# A nanobody against a bacterial DUF2241 domain-containing protein

Target, a bacterial DUF2241 domain-containing protein: MAGISDLNVLLAGLRPEPDPIRYGFVTGPAARLDPIAGQALMRFVEAEGVTLILPFDDALAAGLEPIFPCRRITLAIHSSLEAVGFIARVAAVLAAEGIGCNPVAGYFHDHVFVPEDRLGDALAALKALARASGREFD

Starting nanobody, numbered sequentially along the chain like the target: DVQLVESGGGVVQPGGSLRLSCVASGYTVSDLVLGWYRQAPGKEREKVAHILLSGRTEYADSAKGRFTISRDESKNTVYLQMNSLRPEDTAAYYCRAFNVLLGRDYWGQGTLVTVSS

Here is the predicted structure of the unmutated complex.
Amino acid sequence: MAGISDLNVLLAGLRPEPDPIRYGFVTGPAARLDPIAGQALMRFVEAEGVTLILPFDDALAAGLEPIFPCRRITLAIHSSLEAVGFIARVAAVLAAEGIGCNPVAGYFHDHVFVPEDRLGDALAALKALARASGREFD
Amino acid sequence: DVQLVESGGGVVQPGGSLRLSCVASGYTVSDLVLGWYRQAPGKEREKVAHILLSGRTEYADSAKGRFTISRDESKNTVYLQMNSLRPEDTAAYYCRAFNVLLGRDYWGQGTLVTVSS
């Protein structure tokens, strides 16, 4: 497996990088969504249909009904898919702050989608986690 | 481990004020997500106020405009200033800390606030 799996290295090297684009979640049958899926960050098959994460305004312009206006934070450290505890610690600090979080594991990075009005608080929380971990594990 | 000790509770008349203190030991307050919760008899514990890691403060609707949460890093202490107290504020008040590094919650033993004429 590629990437880092050591939890201490991951937490100390956690570098939250916000995406300037506002995103939303849509759902529908594949036939409706596949024409726009090339613009999506994520396509995921569920029993109810296909889920996409799209730029919010692109979803609106396509006549779709996006929900959960949100911002993406990429955790820029290259994390292994086999890493244990990394996303759990990220989710725990956001939960302690009352911030909703929707993680997506990429091949190279974990990403979290937070409510658009909580971006500043989420970034501060993740940076605090990284600083505290760096002090402890240097 | 983090230890939390609350103080400052007591009996007060409606419209009065109290200042609750929570002294943290074993960890610095700057690395903690800090808050105050309360539990009235027969009710579930509810959040009253907290300080985000960004430094922003948030309050329950019932506390807005009357209560102020703050911290003093030099004394490793978090405060809840409670003004314009009402009988419905009667409860045990608990300090809560989430340790960012350990990913764990810690709670104090509580301090009782009684608002009655």

All structures and effects described here were computed, and none rests on a binding measurement.

Candidate 1. I51E with L102W pushed predicted binding neither up nor down. Ile51 in the binder's CDR2 grazed target Glu97, Leu102 in CDR3 grazed target Arg89, and their replacements did no more. Nearby, binder His50 gained contacts with target Ala96 and Glu97, while Val33 and Leu52 lost some packing. The mutated positions seemed peripheral, and the starting design remained the current lead.

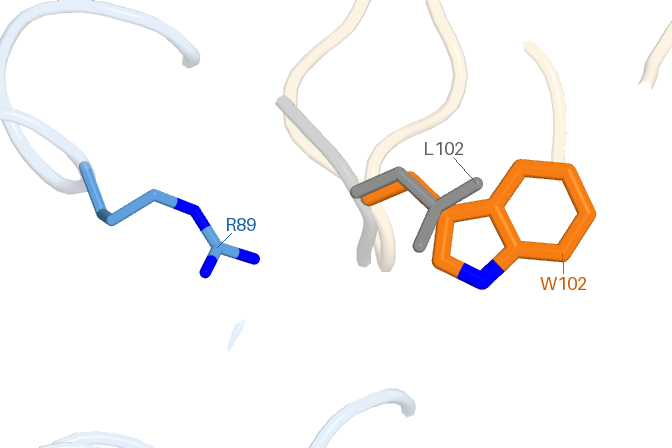
L102W beside target Arg89, with the old side chain in gray, the new one in orange and target residues in blue. Dashes in these pictures mark polar contacts in a single prediction; some don't hold up in repeat predictions, and the text doesn't count them.

Candidate 2. When Y27T and D31T were made in CDR1, predicted binding went down. Neither tyrosine nor threonine at position 27 held a steady contact. Asp31, however, had formed a salt bridge with target Arg135, whereas the neutral Thr31 only brushed target Ala132. The lost charge pair was the likelier cause, although neither mutation was tested alone.

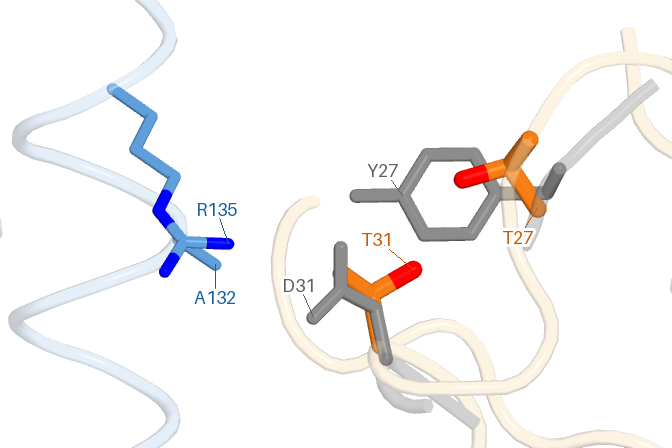
D31T and Y27T, with target Ala132 and Arg135.

Candidate 3. The L52R variant had a lower predicted affinity than the current lead. Leu52 had packed against target Glu97 and Asp121. Arginine formed a salt bridge with Glu97 but brought its positive charge close to target Arg118. The binder also shifted, losing the packing of Val33 and the backbone hydrogen bond from Leu53 to Glu97. These costs apparently outweighed the new contacts.

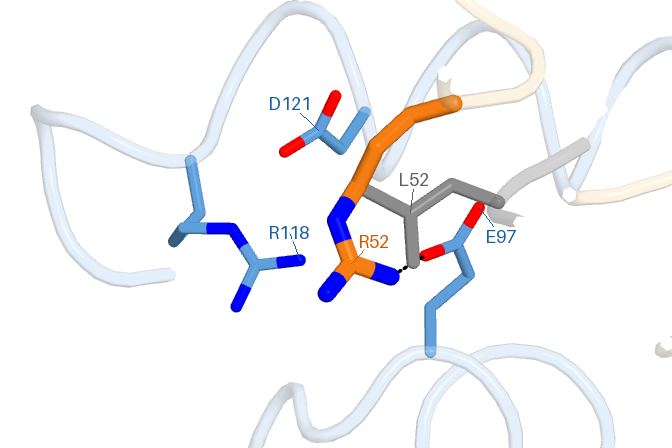
L52R, with target Glu97, Arg118 and Asp121.

Candidate 4. Introducing V33L and S54Y sharply lowered predicted binding. Val33 had rested on target Ala96 and Glu97, and Ser54 had hydrogen-bonded to target Asp121. The variant could not be placed reliably on the target, so its contacts were unknown. Either larger side chain may have crowded a close-fitting site.

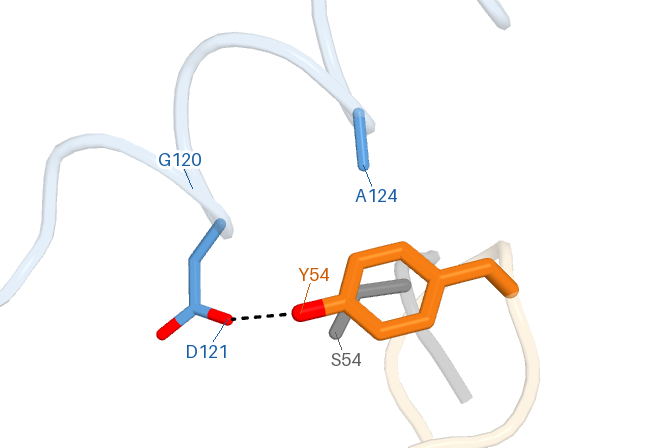
S54Y, with target Gly120, Asp121 and Ala124.

Candidate 5. L53I alone pushed predicted binding steeply downward. Leu53 had packed against target Glu97, Ala125 and Ala128 while making its backbone hydrogen bond to Glu97. With isoleucine, no convincing complex emerged. The two residues are isomers, but isoleucine branches next to the backbone, where it may have disturbed the loop or its approach to the target. Hydrophobicity alone was evidently not enough.

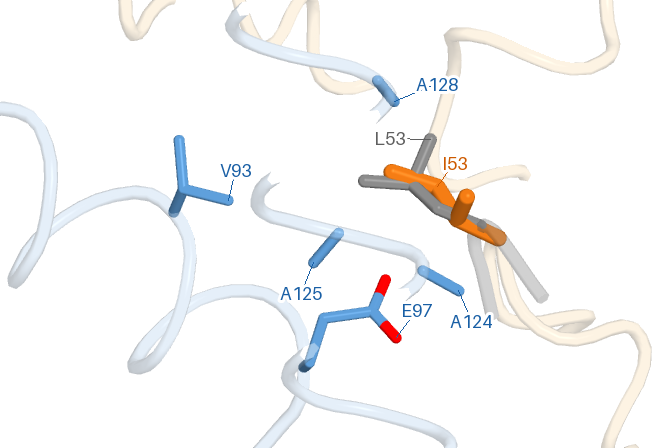
L53I, with target Val93, Glu97, Ala124, Ala125 and Ala128.

Candidate 6. With R96Y, predicted binding stayed about where it was. Binder Arg96 in CDR3 had made only glancing contact with target Ala96, and tyrosine made no lasting contact. Val33 and Leu52 each lost a little packing without evident cost. Position 96 appeared to contribute little to recognition, and the mutation was not kept.

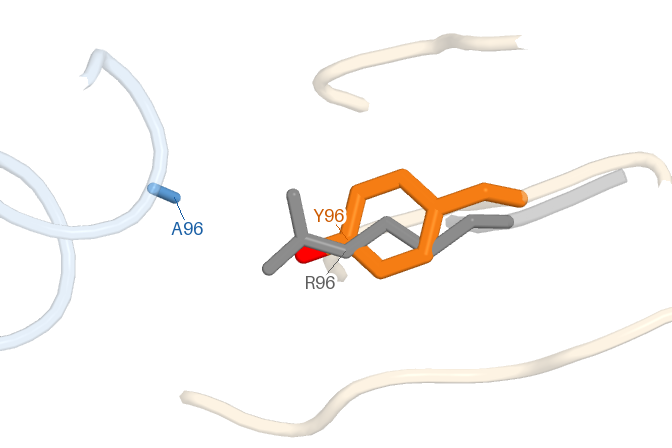
R96Y in the binder, with target Ala96.

Candidate 7. The variant carrying D31W and V33R had a far lower predicted affinity than the current lead, and its binding mode was uncertain. Tryptophan could not reproduce the salt bridge from Asp31 to target Arg135. Arginine put a long, charged side chain where compact Val33 had met target Ala96 and Glu97. Either change could have been responsible.

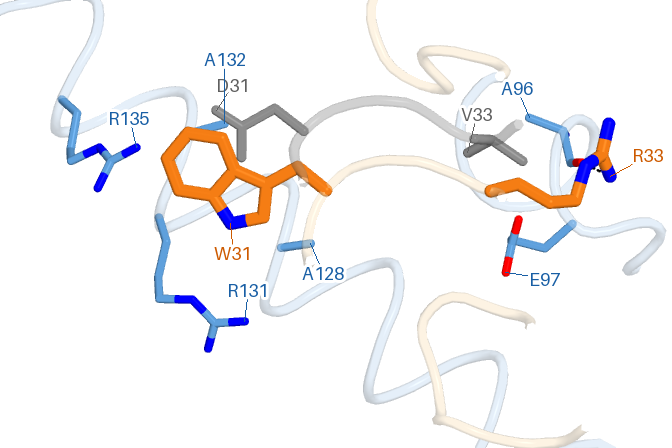
D31W and V33R, with target Ala96, Glu97, Arg131 and Arg135 among the residues drawn.

Candidate 8. Introducing Y27V and F98L greatly weakened predicted binding and left no dependable model of the complex. Tyr27 had no steady partner, but Phe98 in CDR3 had covered target Ala92, Val93 and Ala96. These small helical residues offer a low, nonpolar surface that a ring might cover better than leucine. A role for Tyr27 in shaping CDR1 could not be excluded.

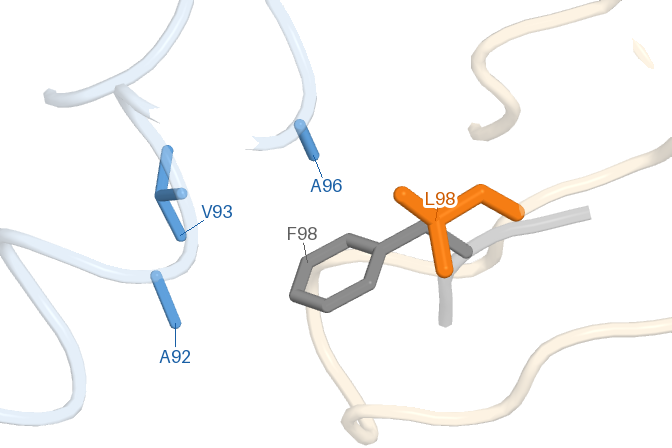
F98L, with target Ala92, Val93 and Ala96.

Candidate 9. V100G pushed predicted binding downward. Val100 had packed on target Val93 and Leu129 and made a backbone hydrogen bond to target Arg89, whereas glycine only skimmed all three. Binder Ser54 also lost its bond to target Asp121, and Leu101 its packing on target Ala132. Removing the side chain probably both uncovered a hydrophobic patch and loosened CDR3.

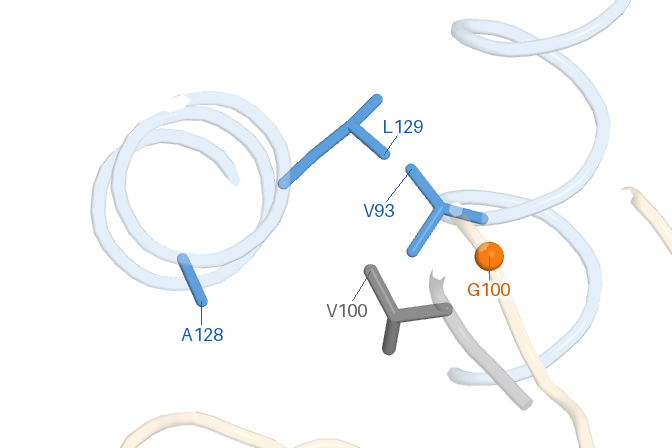
V100G, with target Val93, Ala128 and Leu129.

Candidate 10. When L52I and R56F were made together, predicted binding fell a long way, and the binder found no well-defined position. Arg56 had formed a salt bridge with target Asp121, despite lying near target Arg118, and phenylalanine could not replace that pairing. Isoleucine also altered the shape that position 52 presented to target Glu97 and Asp121. The two effects could not be separated.

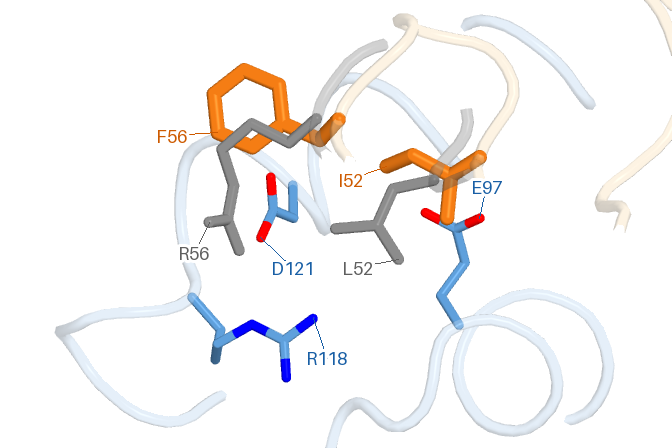
L52I and R56F laid onto the earlier design's pose, with target Glu97, Arg118 and Asp121.

Candidate 11. The variant with V33I and F98W had a higher predicted affinity than the current lead. Ile33 still packed on target Ala96 and Glu97, and Trp98 on target Ala92, Val93 and Ala96. The larger side chains may have covered the same helical surface more fully, though neither could be credited alone. The gain came despite the loss of a salt bridge between binder Glu58 and target Arg118. This candidate became the current lead.

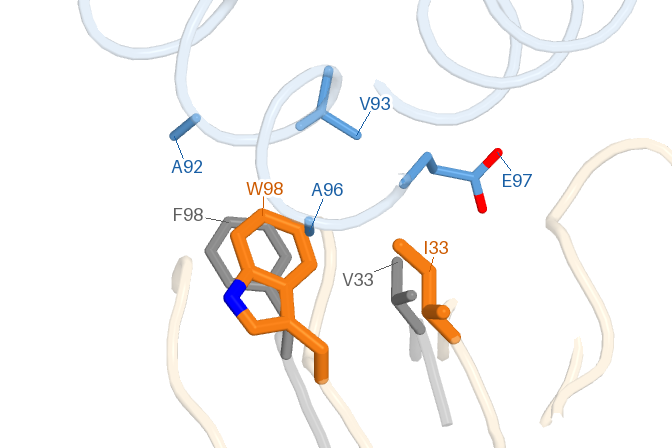
F98W and V33I, with target Ala92, Val93, Ala96 and Glu97.

Candidate 12. Introducing R56V and W98F lowered predicted binding considerably. The restored Phe98 touched the same target residues as tryptophan, but Val56 had no steady contact, so the salt bridge to target Asp121 was gone. That was the clearest loss, although the smaller ring may have added to it.

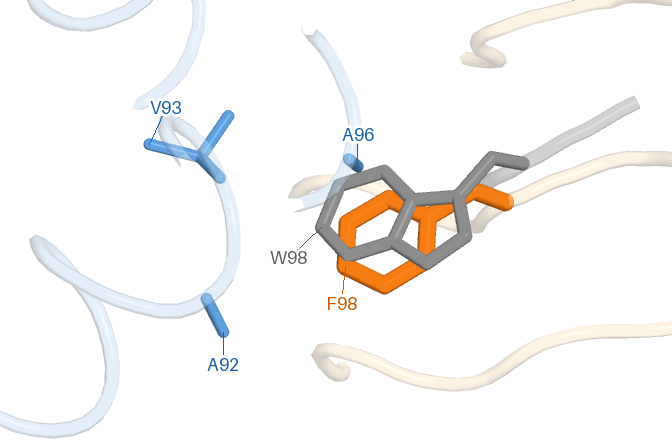
W98F, with target Ala92, Val93 and Ala96.

Candidate 13. I33L with R56Q drove predicted binding far down, leaving no trustworthy arrangement of the two proteins. Glutamine can form hydrogen bonds but lacks the charge that had paired Arg56 with target Asp121. Leucine moved the branch point of the side chain resting on target Ala96 and Glu97. It had also appeared in candidate 4, but likewise alongside another suspect mutation.

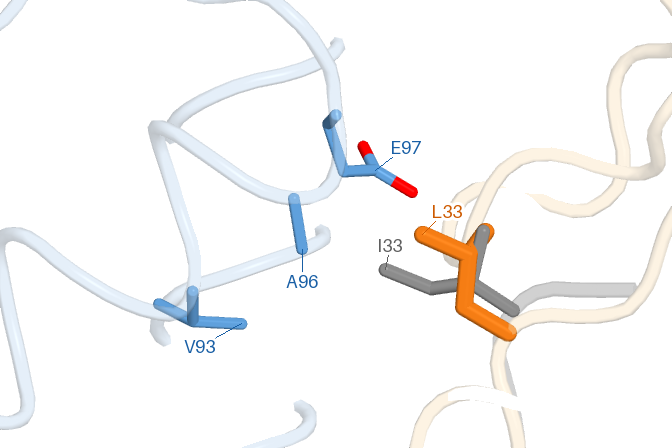
I33L, with target Val93, Ala96 and Glu97.

Candidate 14. With L53F and L101Y, predicted binding went up. Phe53 kept the contacts of leucine and reached target Ala124 as well, adding a broad ring without the early branch of isoleucine. Tyr101 kept the backbone hydrogen bond to target Arg89 and extended its packing from target Ala132 to Ser133 and Glu136. Elsewhere, binder Tyr27 gained a hydrogen bond to Glu136, while Asp31 and Val100 gained packing. The wider coverage plausibly explained the improvement, and both mutations passed into the current lead.

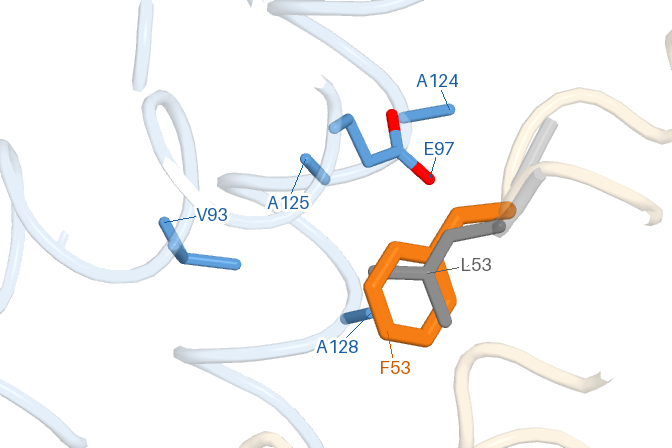
L53F, with target Val93, Glu97, Ala124, Ala125 and Ala128.

Candidate 15. The variant bearing I33V and R56K had a lower predicted affinity than the current lead. Val33 touched the same target residues as isoleucine, Lys56 kept the salt bridge to target Asp121, and binder Glu58 regained its bridge to target Arg118. The contacts did not explain the decline.

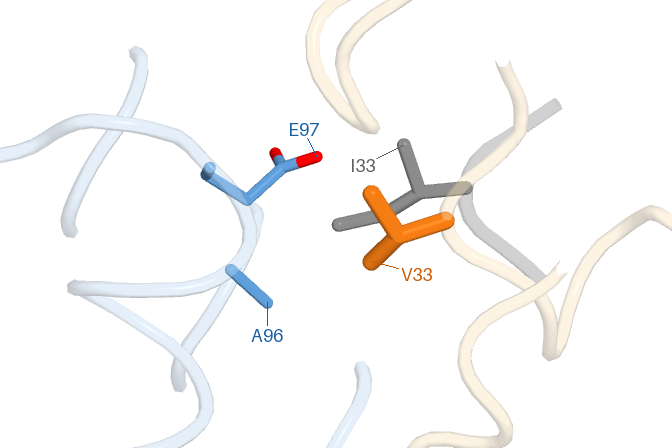
I33V, with target Ala96 and Glu97.

Candidate 16. Introducing G103Q raised predicted binding. Gly103 in CDR3 had made no stable contact. Glutamine packed against target Arg89 and hydrogen-bonded to both its backbone and its side chain, as suits an amide that can donate and accept. These additions apparently outweighed the loss of packing between binder Asp31 and target Ala132. The gain belonged to this single mutation, and the candidate became the current lead.

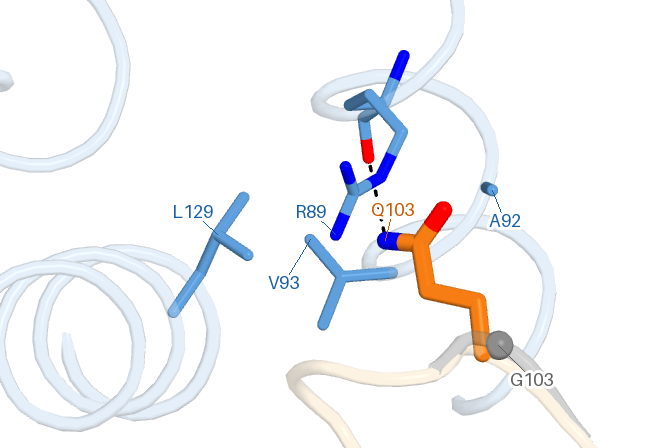
G103Q, with target Arg89, Ala92, Val93 and Leu129.

Candidate 17. L52E with S54E sent predicted binding sharply downward, and no credible bound structure resulted. Leu52 had packed on target Glu97, and Ser54 had packed on and hydrogen-bonded to target Asp121. Placing carboxylates opposite these acidic residues probably exchanged favorable contacts for repulsion.

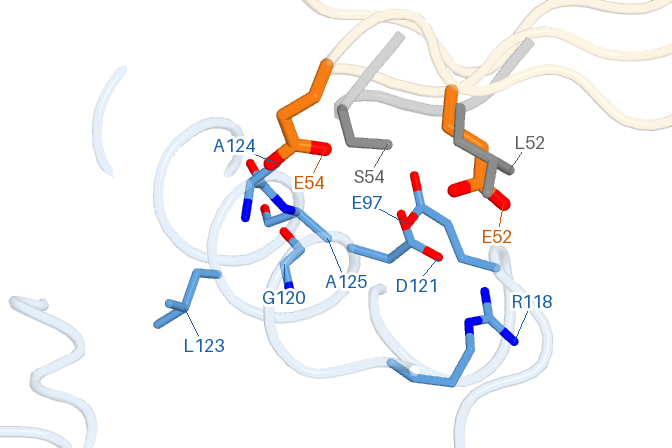
S54E and L52E laid onto the earlier design's pose, with target Glu97, Arg118 and Asp121 among the residues drawn.

Candidate 18. When Y101L and Q103P were made, predicted binding dropped markedly. Leu101 kept the backbone bond to target Arg89 and the packing on target Ala132 and Ser133, but no longer reached Glu136. Pro103 still lay against Arg89 but lost the hydrogen bonds of glutamine, and its rigid ring may have strained CDR3. The current lead was retained.

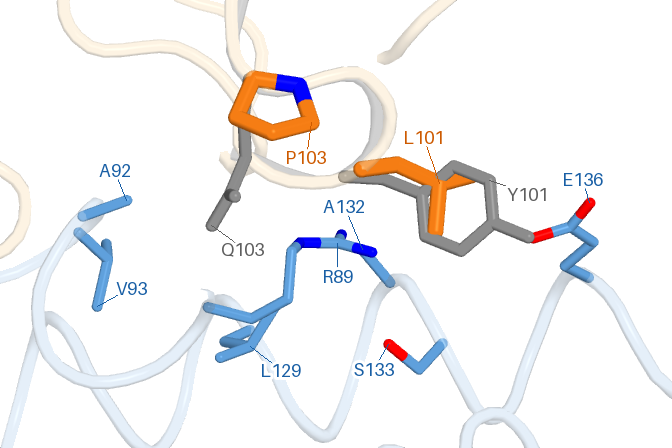
Y101L and Q103P, with target Arg89, Ala132, Ser133 and Glu136 among the residues drawn.

Candidate 16 was the best design overall. It carried V33I, L53F, F98W, L101Y and G103Q, had a confidently modelled interface, and was predicted to bind far better than the starting nanobody.

Final sequence: DVQLVESGGGVVQPGGSLRLSCVASGYTVSDLILGWYRQAPGKEREKVAHILFSGRTEYADSAKGRFTISRDESKNTVYLQMNSLRPEDTAAYYCRAWNVYLQRDYWGQGTLVTVSS

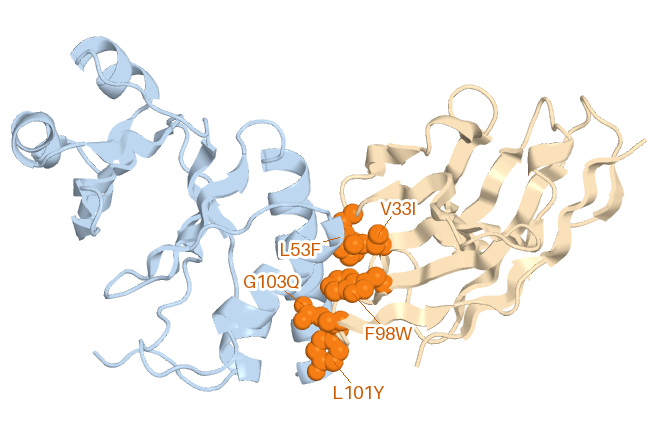
The whole final complex, with the target in pale blue, the binder in pale orange and the side chains that differ from the start as orange spheres.

The predictions favored broad nonpolar coverage of the target's alanine-rich helices. Binder Ile33 and Trp98 covered the stretch from Ala92 to Glu97, Phe53 lay over Ala124, Ala125 and Ala128, and Tyr101 spanned Ala132, Ser133 and Glu136. These residues arrived in pairs, so their individual shares remained uncertain. Binder Val100 supplied a compact hydrophobic group against target Val93 and Leu129, and Leu52 packed on target Glu97.

Around this core, the predictions favored matched polar partners: binder Asp31 for target Arg135, Arg56 and the small Ser54 for target Asp121, and Gln103 for target Arg89. Backbone hydrogen bonds from binder positions 53 and 101, and the bond from Tyr27 to target Glu136, completed the interface.

The clearest changes to avoid, each disfavored on its own, were arginine at binder position 52, isoleucine at 53 and glycine at 100. Paired mutations also argued against leucine or arginine at 33, losing the charge at 31 or 56, leucine at 98, proline at 103, and acidic residues facing target Glu97 and Asp121.